Biochemist: The target is a WbqC-like family protein from Chitinophagaceae, and the site poses a mixed problem. Phenylalanines and prolines offer a greasy, largely aromatic surface, but lysine, arginine and glutamate sit around it. A binder has to bury flat hydrophobic side chains and still answer the charges. Ours is a 70-residue minibinder.

Target: MIKQNNKISPLIIDSQYFGTINYYKILNNFSNIEIEQYESYQKMSFRNRCMVAGSNGVVGLSVPLEKGRGQRELMKDVRISYSDKWQVQHWRTIESCYSRAPFFEFYRDGVWQLLRQKETYLLDLNMATLNWLKKVLKIPGDISLTRQYLKTYPEGVADRRSTILPKNYQQAETCPRYTQVFEDRIGFQPNLSILDLLFCCGPETSSLLQTTF

Starting binder: MRLSRAEREYKREMLAYLRDEIAFYAAMIEFFRRKLARGGKRYDQNRQIYRWAQRRYAEDIASYRALERQ

Structural biologist: Both the structures and the verdicts here come from computation; no binding has been measured. In the starting model, helix 1 of the binder lays F24, M28, F31 and F32 along the target's F103, F106 and P203, with Y17 near K138 and K35 paired with E105. The loop residue R42 meets R100, and helix 2 brings Q45, I49 and W52 to P102, F103, P203 and E204.

Biochemist: Start near the beginning of helix 1. Y10 has no steady contact with the target. What does Y10W do?

Structural biologist: It ranks about level with the starting design, which stays the working design. The model gives no reliable placement for this variant, so W10's contacts can't be read. A larger aromatic ring brings no predicted gain here, and the contacts don't say why.

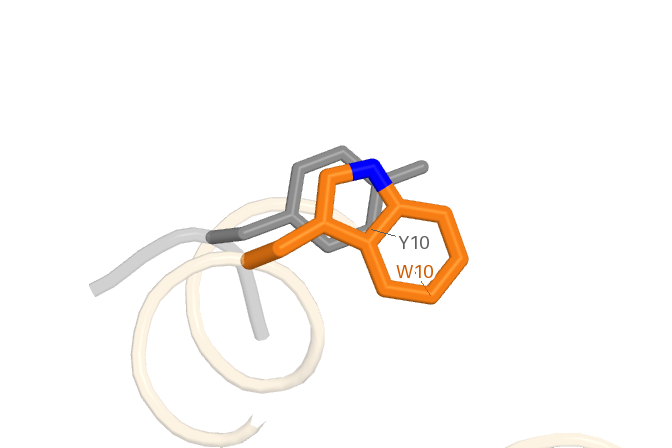
Close-up of Y10W, with the old side chain in gray and the new one in orange; target residues are blue where drawn, but none is close enough here. Dashes in these pictures mark polar contacts in a single prediction; only those that persist from model to model count as bonds in the text.

Biochemist: Now the middle of helix 1. A27 is small and only grazes the target's F106. The edit is A27V.

Structural biologist: This variant ranks far better and becomes the working design. The contacts don't explain it: V27 makes no steady contact of its own, and F32 even loses its packing against F103. The added bulk may help the binder's own packing, but that is a guess.

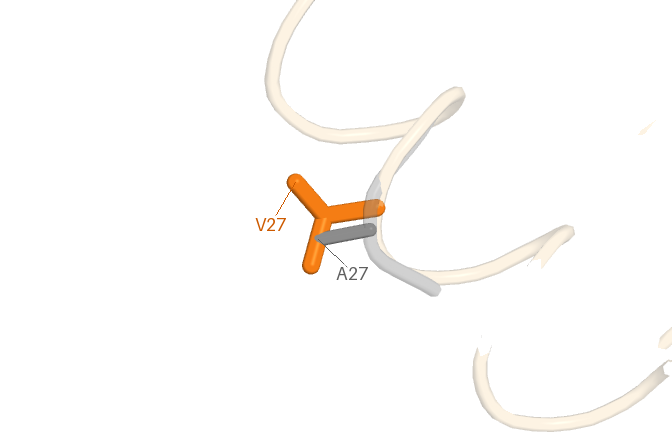
Close-up of A27V on helix 1, with no target residue close enough to be drawn.

Biochemist: Next, three edits on helix 1 together: E13Y, Y25F and F31P. E13 touches nothing steadily, Y25 packs against P203, and F31 packs against E105 and F106.

Structural biologist: The variant ranks far worse, so the V27 design remains the working design. The binder no longer has a dependable predicted position. Proline is a poor fit inside a helix, and F31P also removes an aromatic ring, so it is a natural suspect. Still, the three edits arrive together and this variant can't separate them.

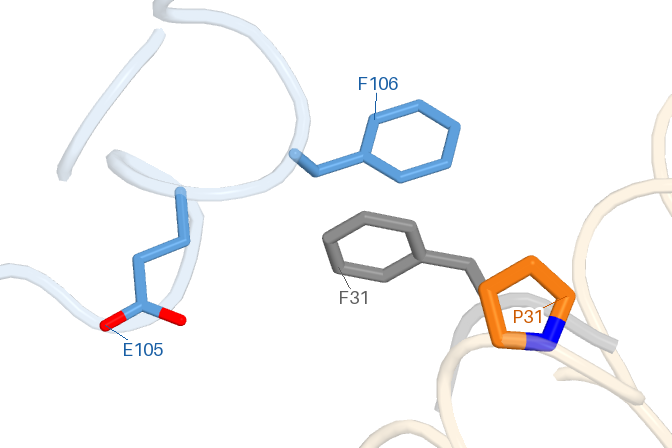
Close-up of F31P, laid onto the earlier design's pose, with the target's E105 and F106.

Biochemist: F24 is also on helix 1, packed against the target's F106 and P203. F24D swaps that aromatic ring for a small acid.

Structural biologist: It ranks better, and D24 enters the working design. The ring's packing goes, but D24 forms a salt bridge with the target's K138. Y17 and D20 also engage K138, while E21 gives up its own salt bridge there. The likely reason is that a negative charge suits this lysine-bearing edge better than one more ring.

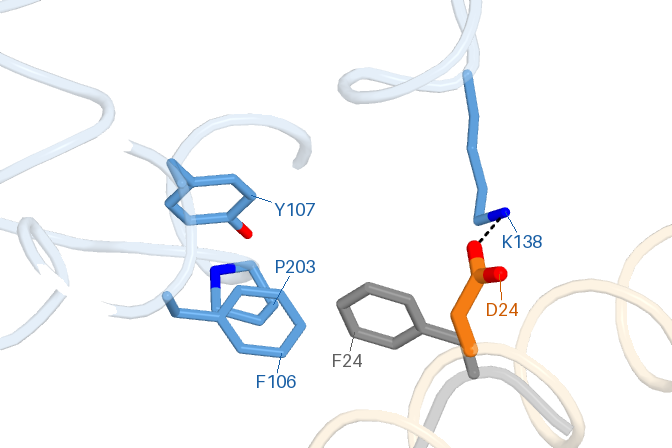
Close-up of F24D, with the target's F106, Y107, K138 and P203.

Biochemist: Over to helix 2, with two edits at once: Q45R and W52Y. Q45 packs against P102; W52 covers F103, P203 and E204.

Structural biologist: Together they rank better, and both join the working design. R45 keeps the packing on P102 and adds a hydrogen bond to the backbone of R100. Y52 gives up F103 but keeps P203 and E204, with a new hydrogen bond to E204. Added polar contacts may outweigh the lost ring area, though the pair doesn't show which edit matters more.

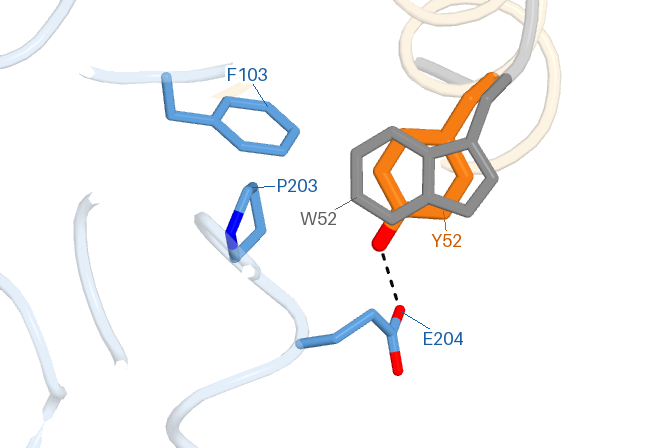
Close-up of W52Y, with the target's F103, P203 and E204.

Biochemist: Further along helix 2, R56 has no steady partner on the target. What about R56K, which keeps the positive charge?

Structural biologist: It ranks about the same, so R56 stays. K56 finds no steady partner either, and the only new contact is distant, Y17 against the target's M1. With the charge unchanged and no contact to lose, a neutral result is unsurprising.

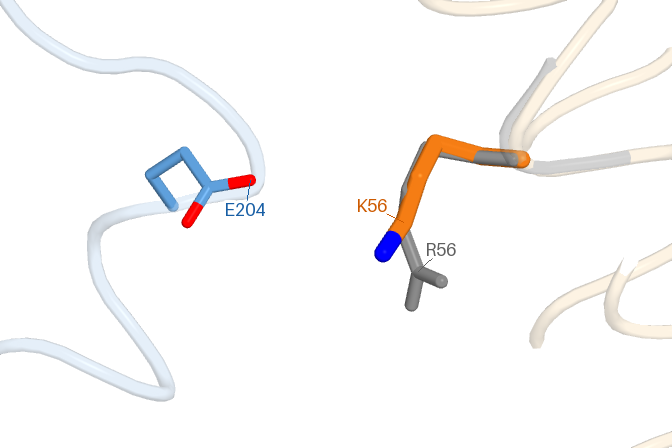
Close-up of R56K, with the target's E204.

Biochemist: Back on helix 1, D20 makes a salt bridge with the target's K138. D20E keeps the acid but lengthens the side chain.

Structural biologist: The ranking hardly moves, and D20 is kept. E20 only brushes K138, so the salt bridge is lost without a predicted penalty. D24 is still available to answer that lysine, which may be why.

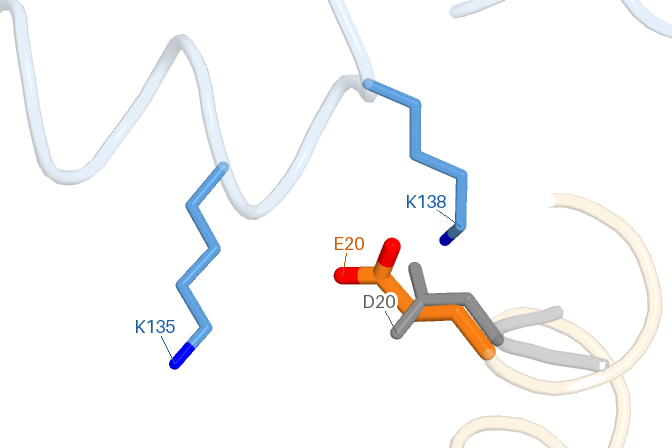
Close-up of D20E, with the target's K135 and K138.

Biochemist: Another triple: Y25F on helix 1, with R45K and R56L on helix 2. Y25 packs on P203, R45 holds the backbone of R100 and packs on P102, and R56 is still without a partner.

Structural biologist: This one ranks far worse, and the working design doesn't change. F25 packs on P203 just as Y25 does. K45, though, loses the hydrogen bond and barely reaches R100 and P102, while L56 only skims P203 and Y52 loses its packing on E204. The weaker grip at position 45 is a plausible cause, but the edits aren't separated.

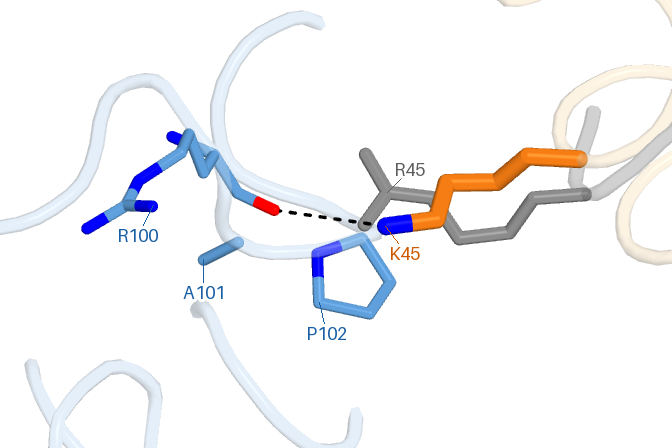
Close-up of R45K, with the target's R100, A101 and P102.

Biochemist: Then E21Q and R45Y. E21 packs on K138 from helix 1, and Y45 would put a ring where R45 now lies.

Structural biologist: It ranks far worse, so both original residues stay. Y45 keeps the hydrogen bond to the backbone of R100 and the packing on P102, so its listed contacts don't account for the drop. The K138 side does loosen: Q21 has no charge and barely touches the lysine, Y17 lets go, and D20 packs there without its salt bridge. That may contribute, but the damage can't be assigned to either edit.

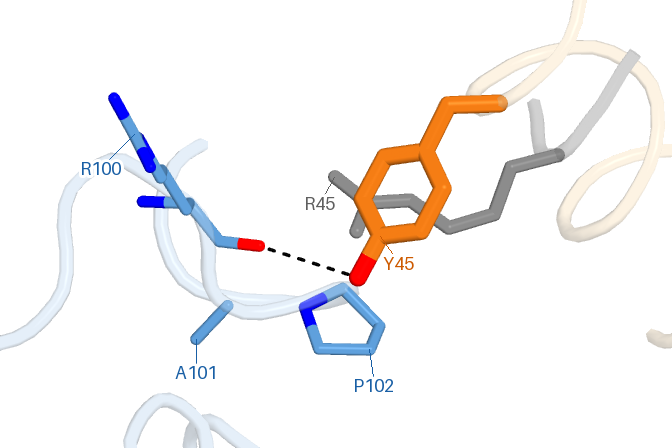
Close-up of R45Y, with the target's R100, A101 and P102.

Biochemist: F31 again, this time alone: F31L. The new side chain is still hydrophobic, but it isn't aromatic.

Structural biologist: It ranks far worse, and F31 stays. There is no trustworthy placement to compare. In the working design F31 packs against E105 and F106, so the inference is that this spot needs the flat aromatic ring, not merely grease.

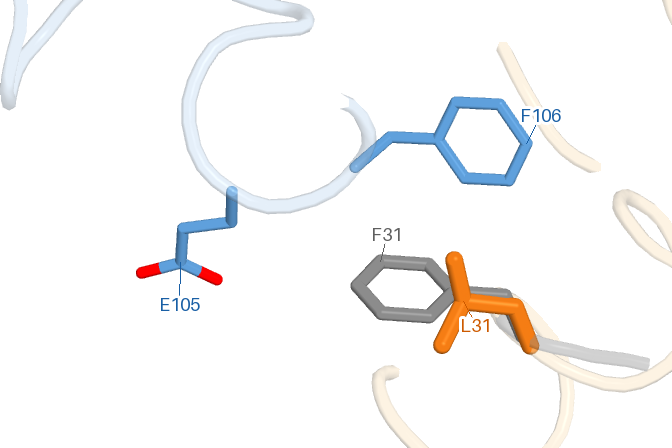
Close-up of F31L, laid onto the earlier design's pose, with the target's E105 and F106.

Biochemist: And E21N on its own? It removes the charge facing K138 and shortens the side chain.

Structural biologist: It ranks about equal, so E21 is retained. N21 still packs on K138, and Y17 picks up M1. Other acids remain close to that lysine, which may be why the charge at 21 can be spared.

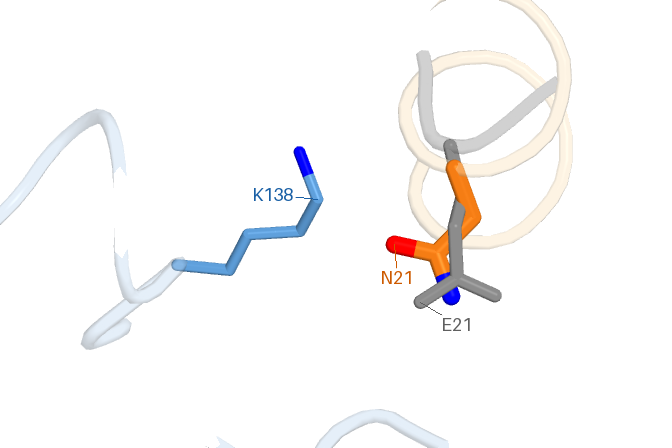
Close-up of E21N, with the target's K138.

Biochemist: Three edits on helix 1: E13K, D20E and Y25F. Position 13 is off the interface, D20 pairs with K138, and Y25 packs on P203.

Structural biologist: The set ranks better, and all three edits enter the working design. K13 touches nothing steadily, E20 only grazes K138, and F25 keeps its place on P203. R56, unedited, now forms a salt bridge with the target's E204. D20E is neutral by itself in the earlier design, so the gain probably owes more to the other two or to the combination.

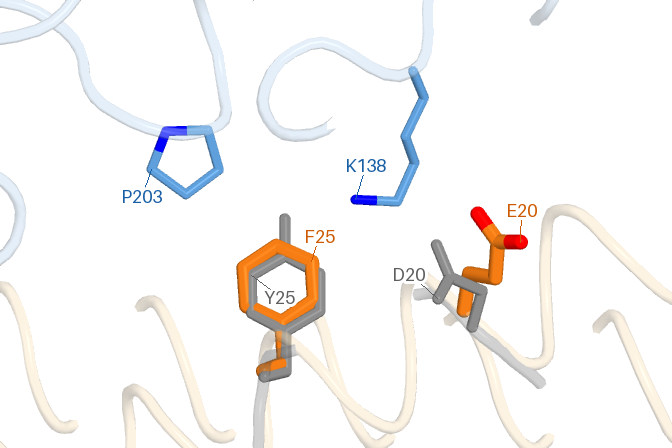
Close-up of Y25F and D20E, with the target's K138 and P203.

Biochemist: M28 sits mid-helix, packed against F103, F106 and P203. M28F offers a ring to an aromatic patch.

Structural biologist: It ranks far worse, and M28 stays. The model can't place this variant reliably, so the new contacts are unknown. M28 touches three target residues at once, and a flexible, unbranched side chain may fit among them where a rigid ring does not.

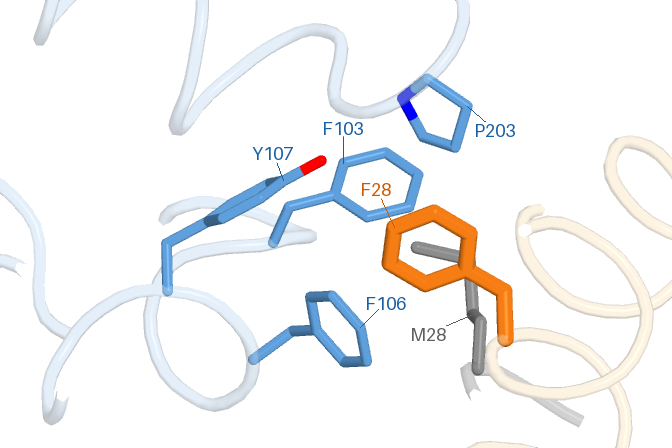
Close-up of M28F, with the target's F103, F106, Y107 and P203.

Biochemist: Now E21Q with F32S. F32 packs on F106 from helix 1, and serine is small and polar.

Structural biologist: The pair ranks far worse and is set aside. S32 has no steady contact, and Q21 barely touches K138. New contacts elsewhere, including R42 to the backbone of S99 and Y52 on F103, don't rescue it. Losing a large hydrophobic group beside F106 is the likelier problem, though E21Q comes with it.

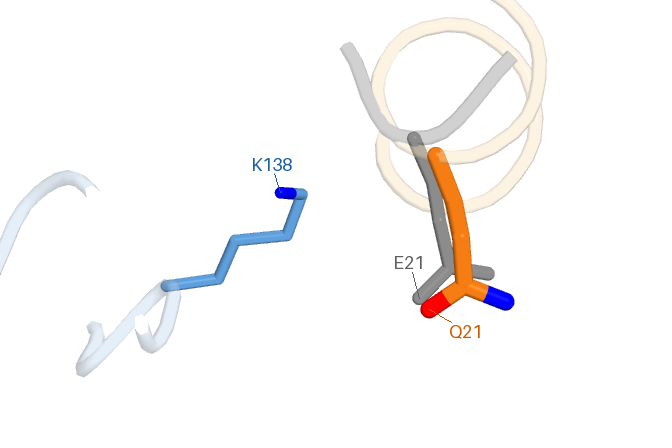
Close-up of E21Q, with the target's K138.

Biochemist: What if position 32 stays hydrophobic? The edits are F32I and, on helix 2, Y52F, which drops the hydroxyl group while Y52 is hydrogen-bonded to E204.

Structural biologist: That ranks far worse too, so F32 and Y52 remain. No dependable pose emerges. One edit removes a ring beside F106 and the other a polar group beside E204; either loss could hurt, and this variant can't tell them apart.

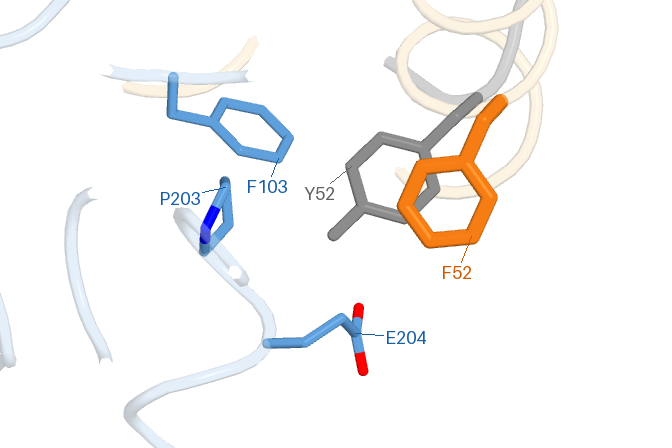
Close-up of Y52F, laid onto the earlier design's pose, with the target's F103, P203 and E204.

Biochemist: F25W and R42I next. F25 packs on P203. R42, in the loop between the helices, packs on R100 despite their like charges.

Structural biologist: It ranks far worse, and the working design holds. W25 still packs on P203, but I42 has no steady contact. Y52 also loses P203, and R56 loses its salt bridge with E204. So removing a like-charge neighbor brings no visible benefit here, perhaps because R42's packing goes with it; the bulkier W25 may share the blame.

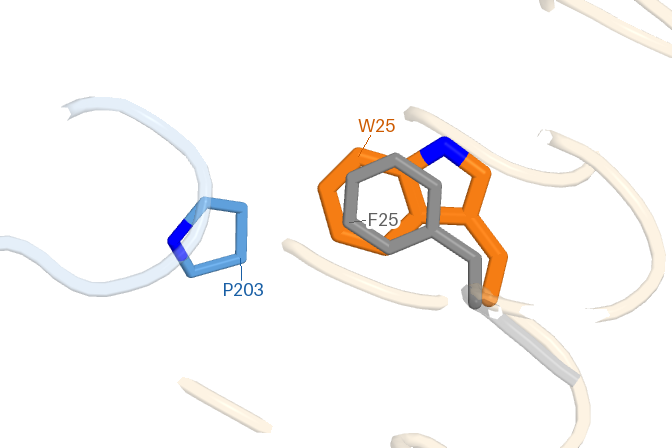
Close-up of F25W, with the target's P203.

Biochemist: And E20K with E21Y, both facing K138 on helix 1?

Structural biologist: This variant ranks worse, and E20 and E21 stay. Both new side chains pack on K138, and Y21 even gains a hydrogen bond to S206. But two acids are gone and a lysine now faces a lysine, so charge is the probable reason.

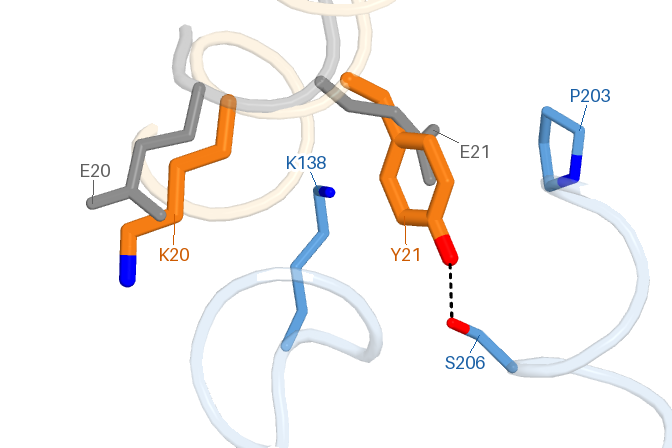
Close-up of E21Y and E20K, with the target's K138, P203 and S206.

Biochemist: So where does the binder stand after all of these?

Structural biologist: The best design is the one carrying E13K, D20E, F24D, Y25F, A27V, Q45R and W52Y. It ranks far better than the start, and its interface is modelled with confidence.

Final binder: MRLSRAEREYKRKMLAYLREEIADFAVMIEFFRRKLARGGKRYDRNRQIYRYAQRRYAEDIASYRALERQ

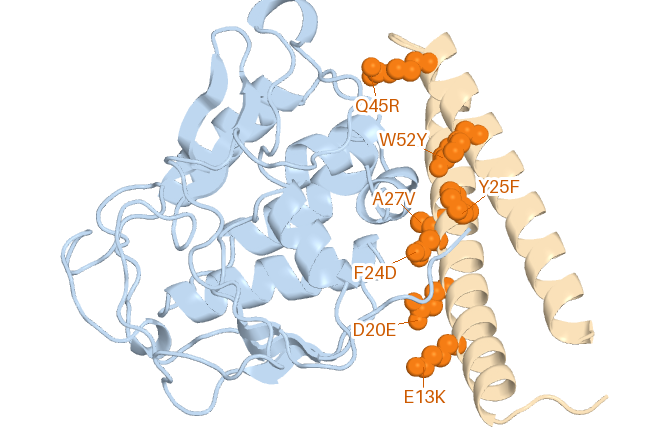
The whole final complex, target in pale blue and binder in pale orange, with the side chains that differ from the start as orange spheres.

Biochemist: What, then, does this target want from a binder?

Structural biologist: The predictions favor a hydrophobic core on helix 1 with specific shapes. Keep phenylalanine at 31, since leucine alone fails there, and methionine at 28, since phenylalanine alone fails. Phenylalanine at 32 also looks important beside F106, though both replacements come with other edits. Valine at 27 is strongly favored over alanine, for reasons the contacts leave open.

Near K138, favor acids. D24 is the clearest case; E20 and E21 tolerate modest changes, but avoid putting positive charge there. Keep a ring on P203 at 25, where phenylalanine serves well.

On helix 2, arginine at 45 suits P102 and the backbone of R100, and tyrosine at 52 suits P203 and E204. Lysine or tyrosine at 45, and phenylalanine at 52, appear only in losing combinations, so treat those as cautions. The same goes for isoleucine at 42. Above all, the predictions favor matching each spot's shape and charge over simply adding bulk or grease.